User: How can a small protein grip a surface where aromatic and other nonpolar side chains lie among charges of both signs? The target is beta-phosphoglucomutase / glucose-1-phosphate phosphodismutase from Eubacteriales, and the binder is an 88-residue minibinder.

Target sequence: MKTRFDFGRFRCAIFDLDGTLLNSTDVWAKVDIDFLGKRNIEVPEDFIRKIKTHNFATGSKYVIERFNLDEKPEDIAKEWFDMAVQAYADDIDLKPGAADFLENLRQKGYKICIATASDRELYEACLKRNKIFDYFDNFTQSDEVERGKGFPDVYELAAKKCGFGADECVVFEDVYEAVCGAVNGDFYTVAVKDDASNGDIEKIKEKCNLFINDYYDLL

Starting binder: MKKKSKKVTPVDRKVLEEIEEIADEIEEIYLKNGNDEEVRERLIEILEILLEILEEMARERGLSDDPYFRAVEDRATSLLIKIKYKKR

Predicted structure:
């Protein structure tokens, strides 16, 4: 059964990117596997689990030590970043119905904004290749506020940039922590299904105002 | 091939201490103003210069295995990566 979204209730839509508009699950796991493949190193069973706990600086040192690489940490960090940029630019597609839904919002005169933890260098080429970059009136990154997406701060800033209060905005998110942050800020919150959050699905459904499997549910 | 065992001279130590002081100041500026792209870009440029100096010291003075040198190089490298790439 299709759920009709009440377009007349809101004036601004605030979207997360990874797992919400972008089908970008496990891009870093692919980067990590390909990195070892380029060096003809068989991927150890525990590698993805262990590398996930690292940032660029500690991760680069970890792979150097584990695999006896004759490489500099900065060069490895650059290679990982460049591989991720390429993956976003070439391989990451939209969630089903996302483009049509954005066009629907545009036709209804919505302001459409991004609130993301992702880096602009990663997502910009991806949004342009998928032909949705021009829909967005504003971009807000999590590092523009002190508290992460477990709090409403990033969504409040995104709304403010567009000239709206929380009660005039709908937030789209896929991660339980972020859904909590948006709901606790009095934003109407649509949770978008993403396989990386399957373990939290029941908690997400209990917390959000509306849960969708994809954007065709709103069209 | 140079033997491992050279120690930091007083001149080398002075340079390394100055690099650490600059790194401290960079980190403080980054915490306060790192969201400003112009500030972030300037900090990256300074760190790249510091790492070039460290690379040259390692090559010309044979300091690559000295524990203090490695600690300073490690700190500058980690700070550059943190500022330049932000997160995975």
């Amino acid at each position: 059964m299709k759920t009709r979204f009440d377009f007349g209730r809101f004036r601004c839509a605030i979207f997360d990117l990874d797992g919400t508009l972008l089908n970008s699950t496990d891009v870093w796991a692919k980067v990590d596997i390909d990195f070892l493949g380029k060096r003809n190193i068989e991927v150890p069973e525990d590698f993805i689990r262990k590398i996930k706990t690292h940032n660029f600086a500690t991760g680069s040192k970890y792979v150097i030590e584990r695999f006896n690489l004759d490489e500099k940490p900065e060069d490895i960090a650059k290679e990982w970043f460049d591989m991720a940029v390429q993956a976003y630019a070439d391989d990451i597609d939209l969630k089903p119905g996302a483009a049509d839904f954005l066009e629907n919002l545009r036709q209804k005169g919505y302001k459409i904004c991004i609130a993301t933890a992702s880096d602009r260098e990663l997502y910009e080429a991806c949004l342009k290749r998928n032909k949705i970059f021009d829909y967005f009136d504003n971009f807000t990154q999590s590092d523009e506020v002190e508290r992460g997406k477990g709090f409403p701060d990033v969504y409040e800033l995104a709304a403010k940039k567009c000239g709206f209060g929380a009660d005039e905005c709908v937030v789209f998110e896929d991660v339980y922590e972020a859904v909590c942050g948006a709901v606790n800020g009095d934003f109407y919150t649509v949770a978008v299904k993403d396989d990386a959050s399957n373990g939290d699905i029941e908690k997400i459904k209990e917390k959000c105002n509306l849960f969708i499997n994809d954007y065709y549910d709103l069209l | 091939m140079k033997k491992k065992s050279k120690k930091v001279t007083p001149v080398d130590r002075k340079v390394l201490e100055e690099i650490e002081e600059i790194a401290d100041e960079i980190e403080e500026i980054y915490l306060k103003n790192g969201n400003d792209e112009e500030v972030r870009e300037r900090l990256i440029e300074i760190l790249e210069i510091l790492l070039e100096i460290l690379e040259e010291m390692a090559r010309e003075r044979g300091l690559s295995d000295d524990p203090y040198f490695r600690a300073v190089e490690d700190r500058a490298t980690s700070l550059l990566i943190k500022i330049k790439y932000k997160k995975r």

Model: It has to cover nonpolar surface while giving nearby charges suitable partners. All structures and binding effects here are computed from models, not measured.

In the starting model, binder Ile81 and Tyr85, in helix 3, lie against target Phe56, Ala77 and their neighbors. The binder's Glu55, Asp74 and Arg88 form salt bridges with target Lys72, Lys61 and Asp32, respectively. Each candidate is compared with the template, meaning the best design so far.

User: The first candidate has two loop edits in the binder, Asn35→Arg and Lys86→Gly. Asn35 grazes target Asp143 and Glu144, while Lys86 forms a salt bridge with Asp143. What happens?

Model: Predicted affinity is higher, and this becomes the template. Arg35 takes over the bridge to Asp143 and rests against Glu144, while Gly86 brushes target Phe56 and Asp119. Arginine plausibly suits this acidic patch, but the two edits cannot be credited separately.

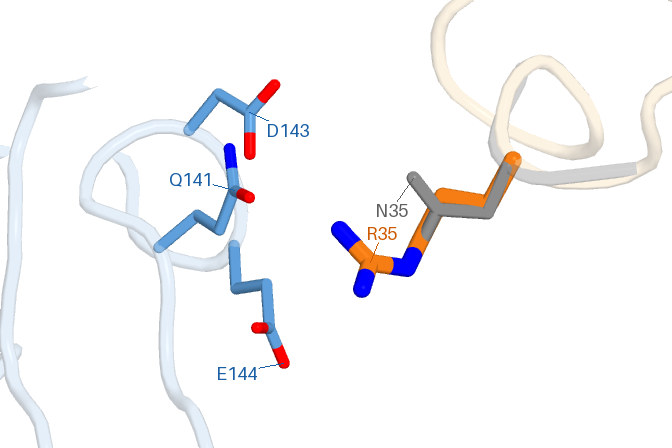
Asn35→Arg near target Gln141, Asp143 and Glu144, with the old binder overlaid on the new pose, the old side chain gray, the new one orange and target residues blue. Here and below, any dashes link polar atoms that lie close in one sampled model; the discussion ignores those that don't recur across predictions.

User: What about Glu37→Arg, Ala76→Val, Thr77→Ala and Ser78→Thr? Binder positions 37 and 76 have no lasting target contact. Thr77 skims target Pro73 and Glu74, and Ser78 skims Ala57 and Lys61.

Model: The set is predicted to strengthen binding, so all four carry forward. Thr78 hydrogen-bonds to target Lys61, Arg37 grazes Gln141, Ala77 grazes Glu74, and Val76 stays clear. Elsewhere, binder Arg40 gains a salt bridge with target Asp143, Arg35 meets Glu146, and Leu51 meets Glu74. The hydrogen bond and the extra positive charge near the acidic patch may both contribute.

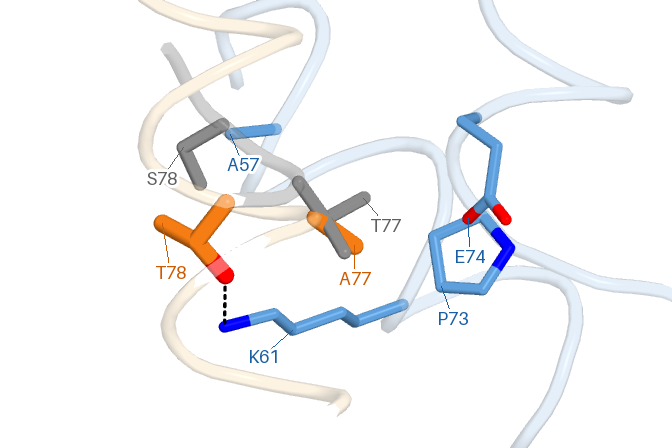
Ser78→Thr and Thr77→Ala with target Ala57, Lys61, Pro73 and Glu74.

User: Binder Leu80, in helix 3, has no consistent contact with the target. How does Leu80→Tyr fare?

Model: It is computed to be favorable and joins the template. Tyr80 lies against target Glu74, although binder Leu51 loses its packing there. The longer aromatic side chain probably covers glutamate surface that leucine cannot reach from this position.

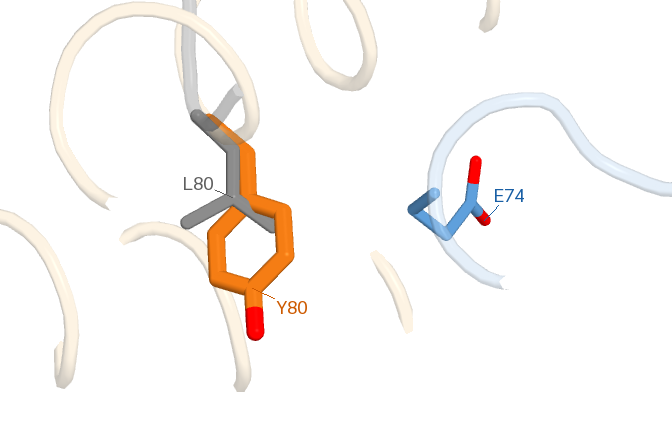
Leu80→Tyr beside target Glu74.

User: And Leu51→Glu, in binder helix 2, where the leucine now only brushes target Glu74?

Model: This candidate is predicted to bind worse, so leucine stays. Glu51 puts a negative charge close to that of Glu74, and repulsion is the likely cost.

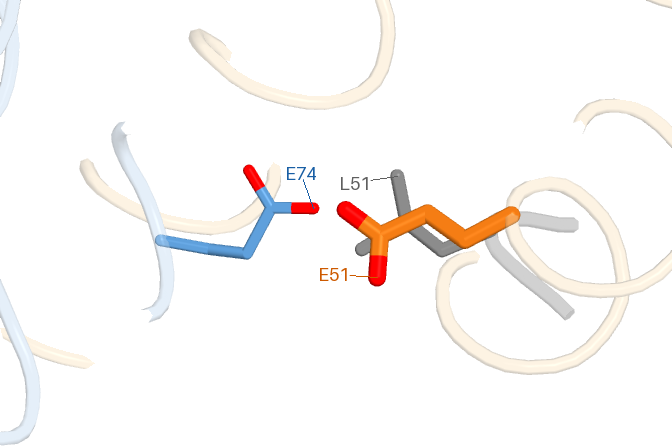
Leu51→Glu beside target Glu74.

User: Consider Ile81→Leu with Arg88→Lys. Binder Ile81 contacts target Phe56, Ala57, Pro73, Glu74 and Ala77. Arg88 bridges to target Asp32 and lies against Trp28, Asn55, Phe56 and Trp80.

Model: Predicted affinity is much lower, and the pair is discarded. The model finds no reliable binding arrangement, so there are no new contacts to interpret. Leucine branches differently from isoleucine, and lysine lacks the flat guanidinium group that lets arginine lie against aromatic rings. Either difference, or both, could be responsible.

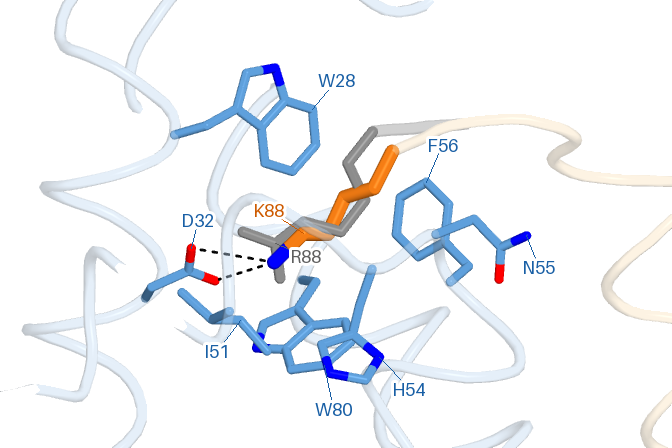
Arg88→Lys with target Trp28, Asp32, Asn55, Phe56 and Trp80.

User: Binder Glu55 pairs with target Lys72. What does Glu55→Asp do?

Model: Predicted affinity is essentially unchanged, and the template keeps glutamate. Asp55 forms the same salt bridge, suggesting that the flexible lysine can reach an acid of either length.

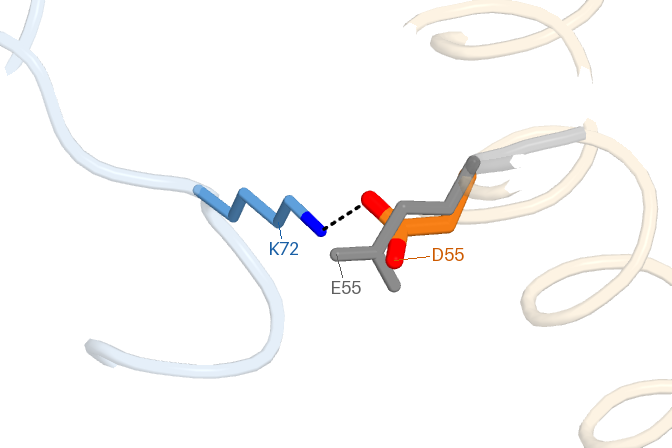
Glu55→Asp beside target Lys72.

User: How about Gly86→Phe? The binder's glycine sits lightly against target Asn55 and Phe56.

Model: That edit is predicted to be harmful and is dropped. Phe86 merely grazes target Asp143, gaining no real packing in place of the old contacts. The loop may need glycine's small size or backbone freedom to approach Phe56.

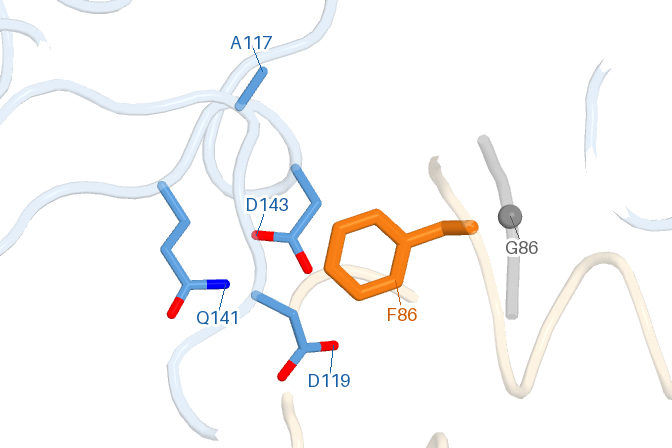
Gly86→Phe with target Ala117, Asp119, Gln141 and Asp143.

User: Take Arg35→Asp, Leu51→Ala and Gly86→Ser together. Binder Arg35 now rests on target Val145 and Glu146. Leu51 has slight contact with Glu74, as Gly86 has with Asn55 and Phe56.

Model: The combination is computed to be strongly unfavorable, and the template stands. No dependable pose emerges. Aspartate could be repelled by the acidic patch, alanine offers less surface, and serine may constrain the loop, but their shares are unknown.

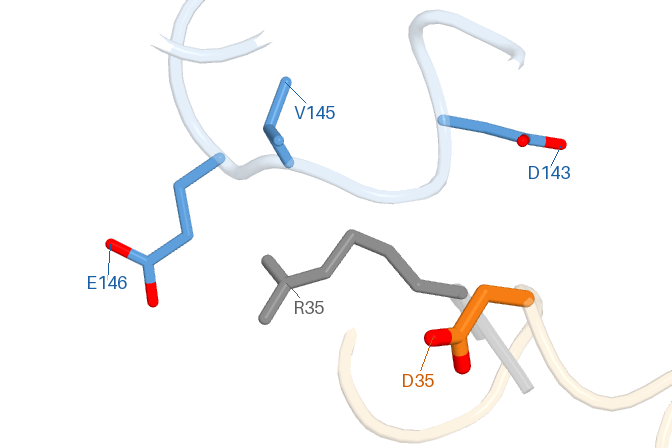
Arg35→Asp with target Asp143, Val145 and Glu146.

User: What follows from Val11→Ala, Glu56→Arg and Lys82→Thr? None of these binder residues holds a contact with the target.

Model: Together they are predicted to be helpful, giving a new template. Thr82 just reaches target Ala57, and binder Leu51 packs against Glu74 again, while Ala11 and Arg56 make no lasting contact. These small changes do not clearly explain the gain or single out an edit.

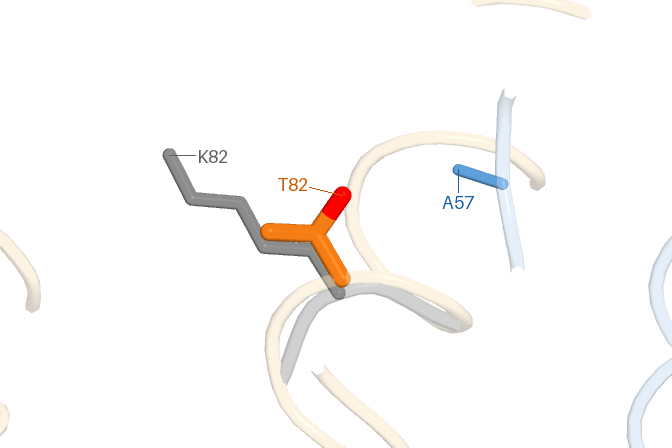
Lys82→Thr beside target Ala57.

User: And Lys14→Ala with Glu52→Lys, at two binder positions lacking stable target contacts?

Model: The pair is predicted to be harmless, but brings no gain and is not kept. Neither replacement engages the target, which probably explains the indifference.

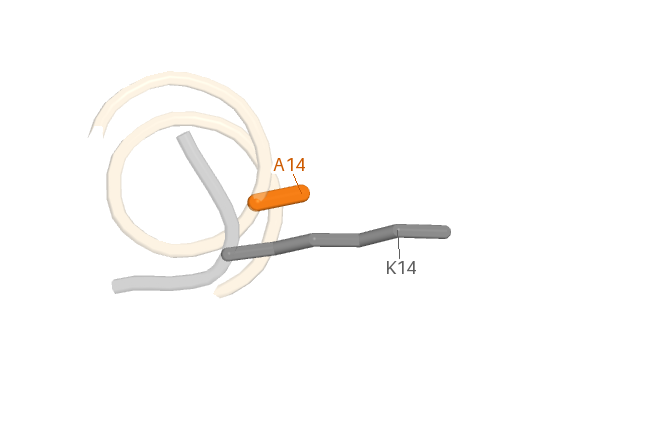
Lys14→Ala, with no target residue close enough to draw.

User: Binder Arg70 is in helix 3, without a regular partner on the target. What about Arg70→Lys?

Model: Binding is predicted to stay about the same, so arginine remains. Lys70 preserves the charge and likewise finds no partner.

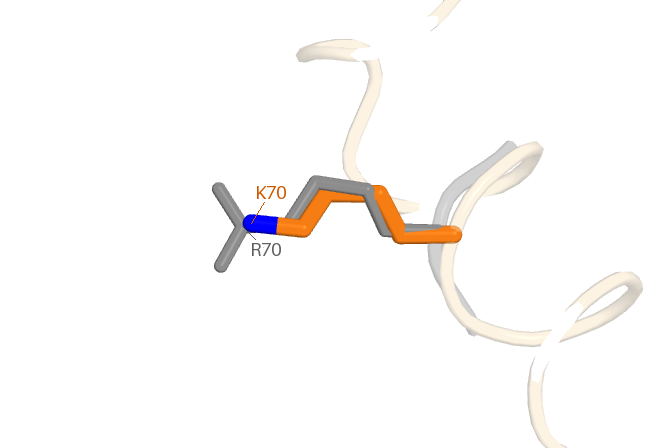
Arg70→Lys, with no target residue near enough to show.

User: Another candidate combines Arg37→Phe, Leu51→Ile, Glu55→Leu and Ile81→Val. In the template, Arg37 now bridges to target Asp143, Leu51 packs against Glu74, and Glu55 bridges to Lys72. Ile81 sits among target Phe56, Ala57, Pro73, Glu74 and Ala77.

Model: These edits are predicted to weaken binding greatly, and none is adopted. Phe37 has no stable contact, Ile51 only skims Glu74, and Leu55 only skims Lys72. Val81 keeps its other neighbors but loses Pro73, and binder Arg40 also loses its bridge to Asp143. Lost charge pairing and thinner packing probably add up, though no single edit can be blamed.

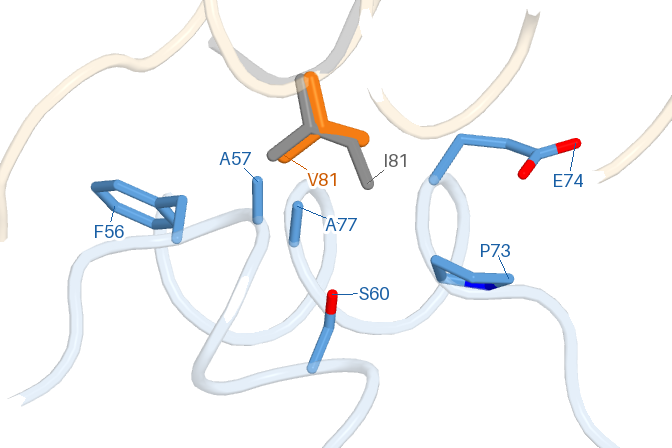
Ile81→Val with target Phe56, Ala57, Ser60, Pro73, Glu74 and Ala77.

User: What of Leu31→Arg, in binder helix 1, where leucine makes no persistent target contact?

Model: It is computed to be neutral and is left out. Arg31 does not engage the target either. Binder Leu51 loses its packing on target Glu74, suggesting that this contact is marginal.

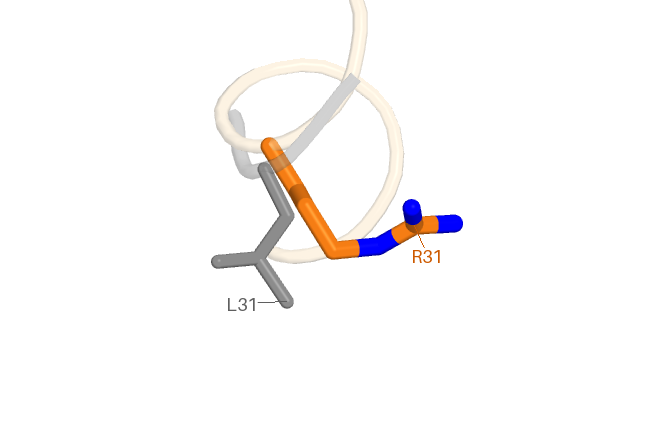
Leu31→Arg, with no target residue within drawing range.

User: Binder Glu18 and Ile26 are also in helix 1 and off the interface. How do Glu18→Ala and Ile26→Ala fare?

Model: Predicted affinity hardly moves, and the template is retained. Both alanines stay off the target, so trimming these side chains apparently removes nothing the interface needs.

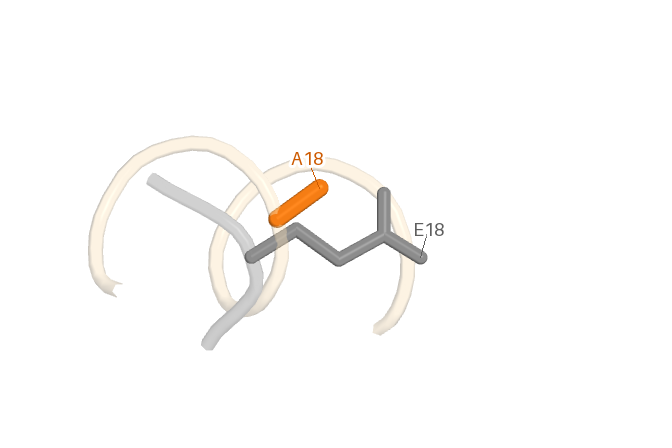
Glu18→Ala, with no target residue close enough to appear.

User: And Arg13→Lys, Glu52→Lys, Ser64→Ala and Arg70→Met? None of the original binder residues touches the target consistently.

Model: This candidate is predicted to bind about as well as the template, which stays in place. The replacements form no lasting contacts, probably leaving the interface much as it is.

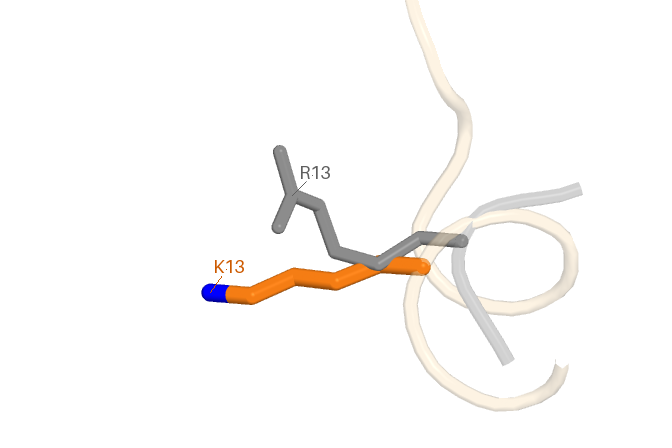
Arg13→Lys, with no target residue nearby to draw.

User: Which design is best overall?

Model: It is the template carrying Val11→Ala, Asn35→Arg, Glu37→Arg, Glu56→Arg, Ala76→Val, Thr77→Ala, Ser78→Thr, Leu80→Tyr, Lys82→Thr and Lys86→Gly. Its predicted affinity is far higher than the starting binder's, and its interface is modelled with confidence.

Final binder: MKKKSKKVTPADRKVLEEIEEIADEIEEIYLKNGRDREVRERLIEILEILLEILERMARERGLSDDPYFRAVEDRVATLYITIKYGKR

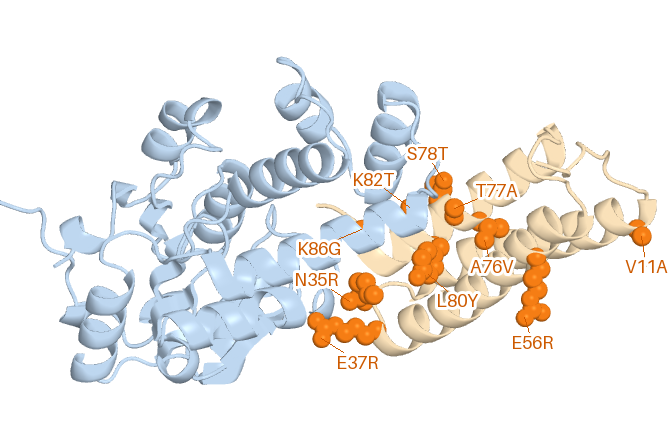
The final complex, with the target pale blue, the binder pale orange and side chains that differ from the start as orange spheres.

User: What does this target want from a binder?

Model: The predictions favor a nonpolar center surrounded by matched charges. Binder Ile81 and Tyr85 cover the area around target Phe56 and Ala77, Tyr80 covers Glu74, and Arg88 combines aromatic contacts with a bridge to Asp32. Glycine suits binder position 86, where its backbone hydrogen-bonds to that of target Phe56.

Around this center, the models favor arginines at binder positions 35, 37 and 40, facing the target's acidic stretch from Asp143 to Glu146. Either acid at binder position 55 serves target Lys72, while binder Asp74 and Thr78 supply a charge partner and a hydrogen bond for Lys61.

The predictions argue against an acid at binder position 51 and a bulky ring at 86. They also suggest caution in replacing Ile81, Arg88 or the charged partners, although the large losses all come from combined edits.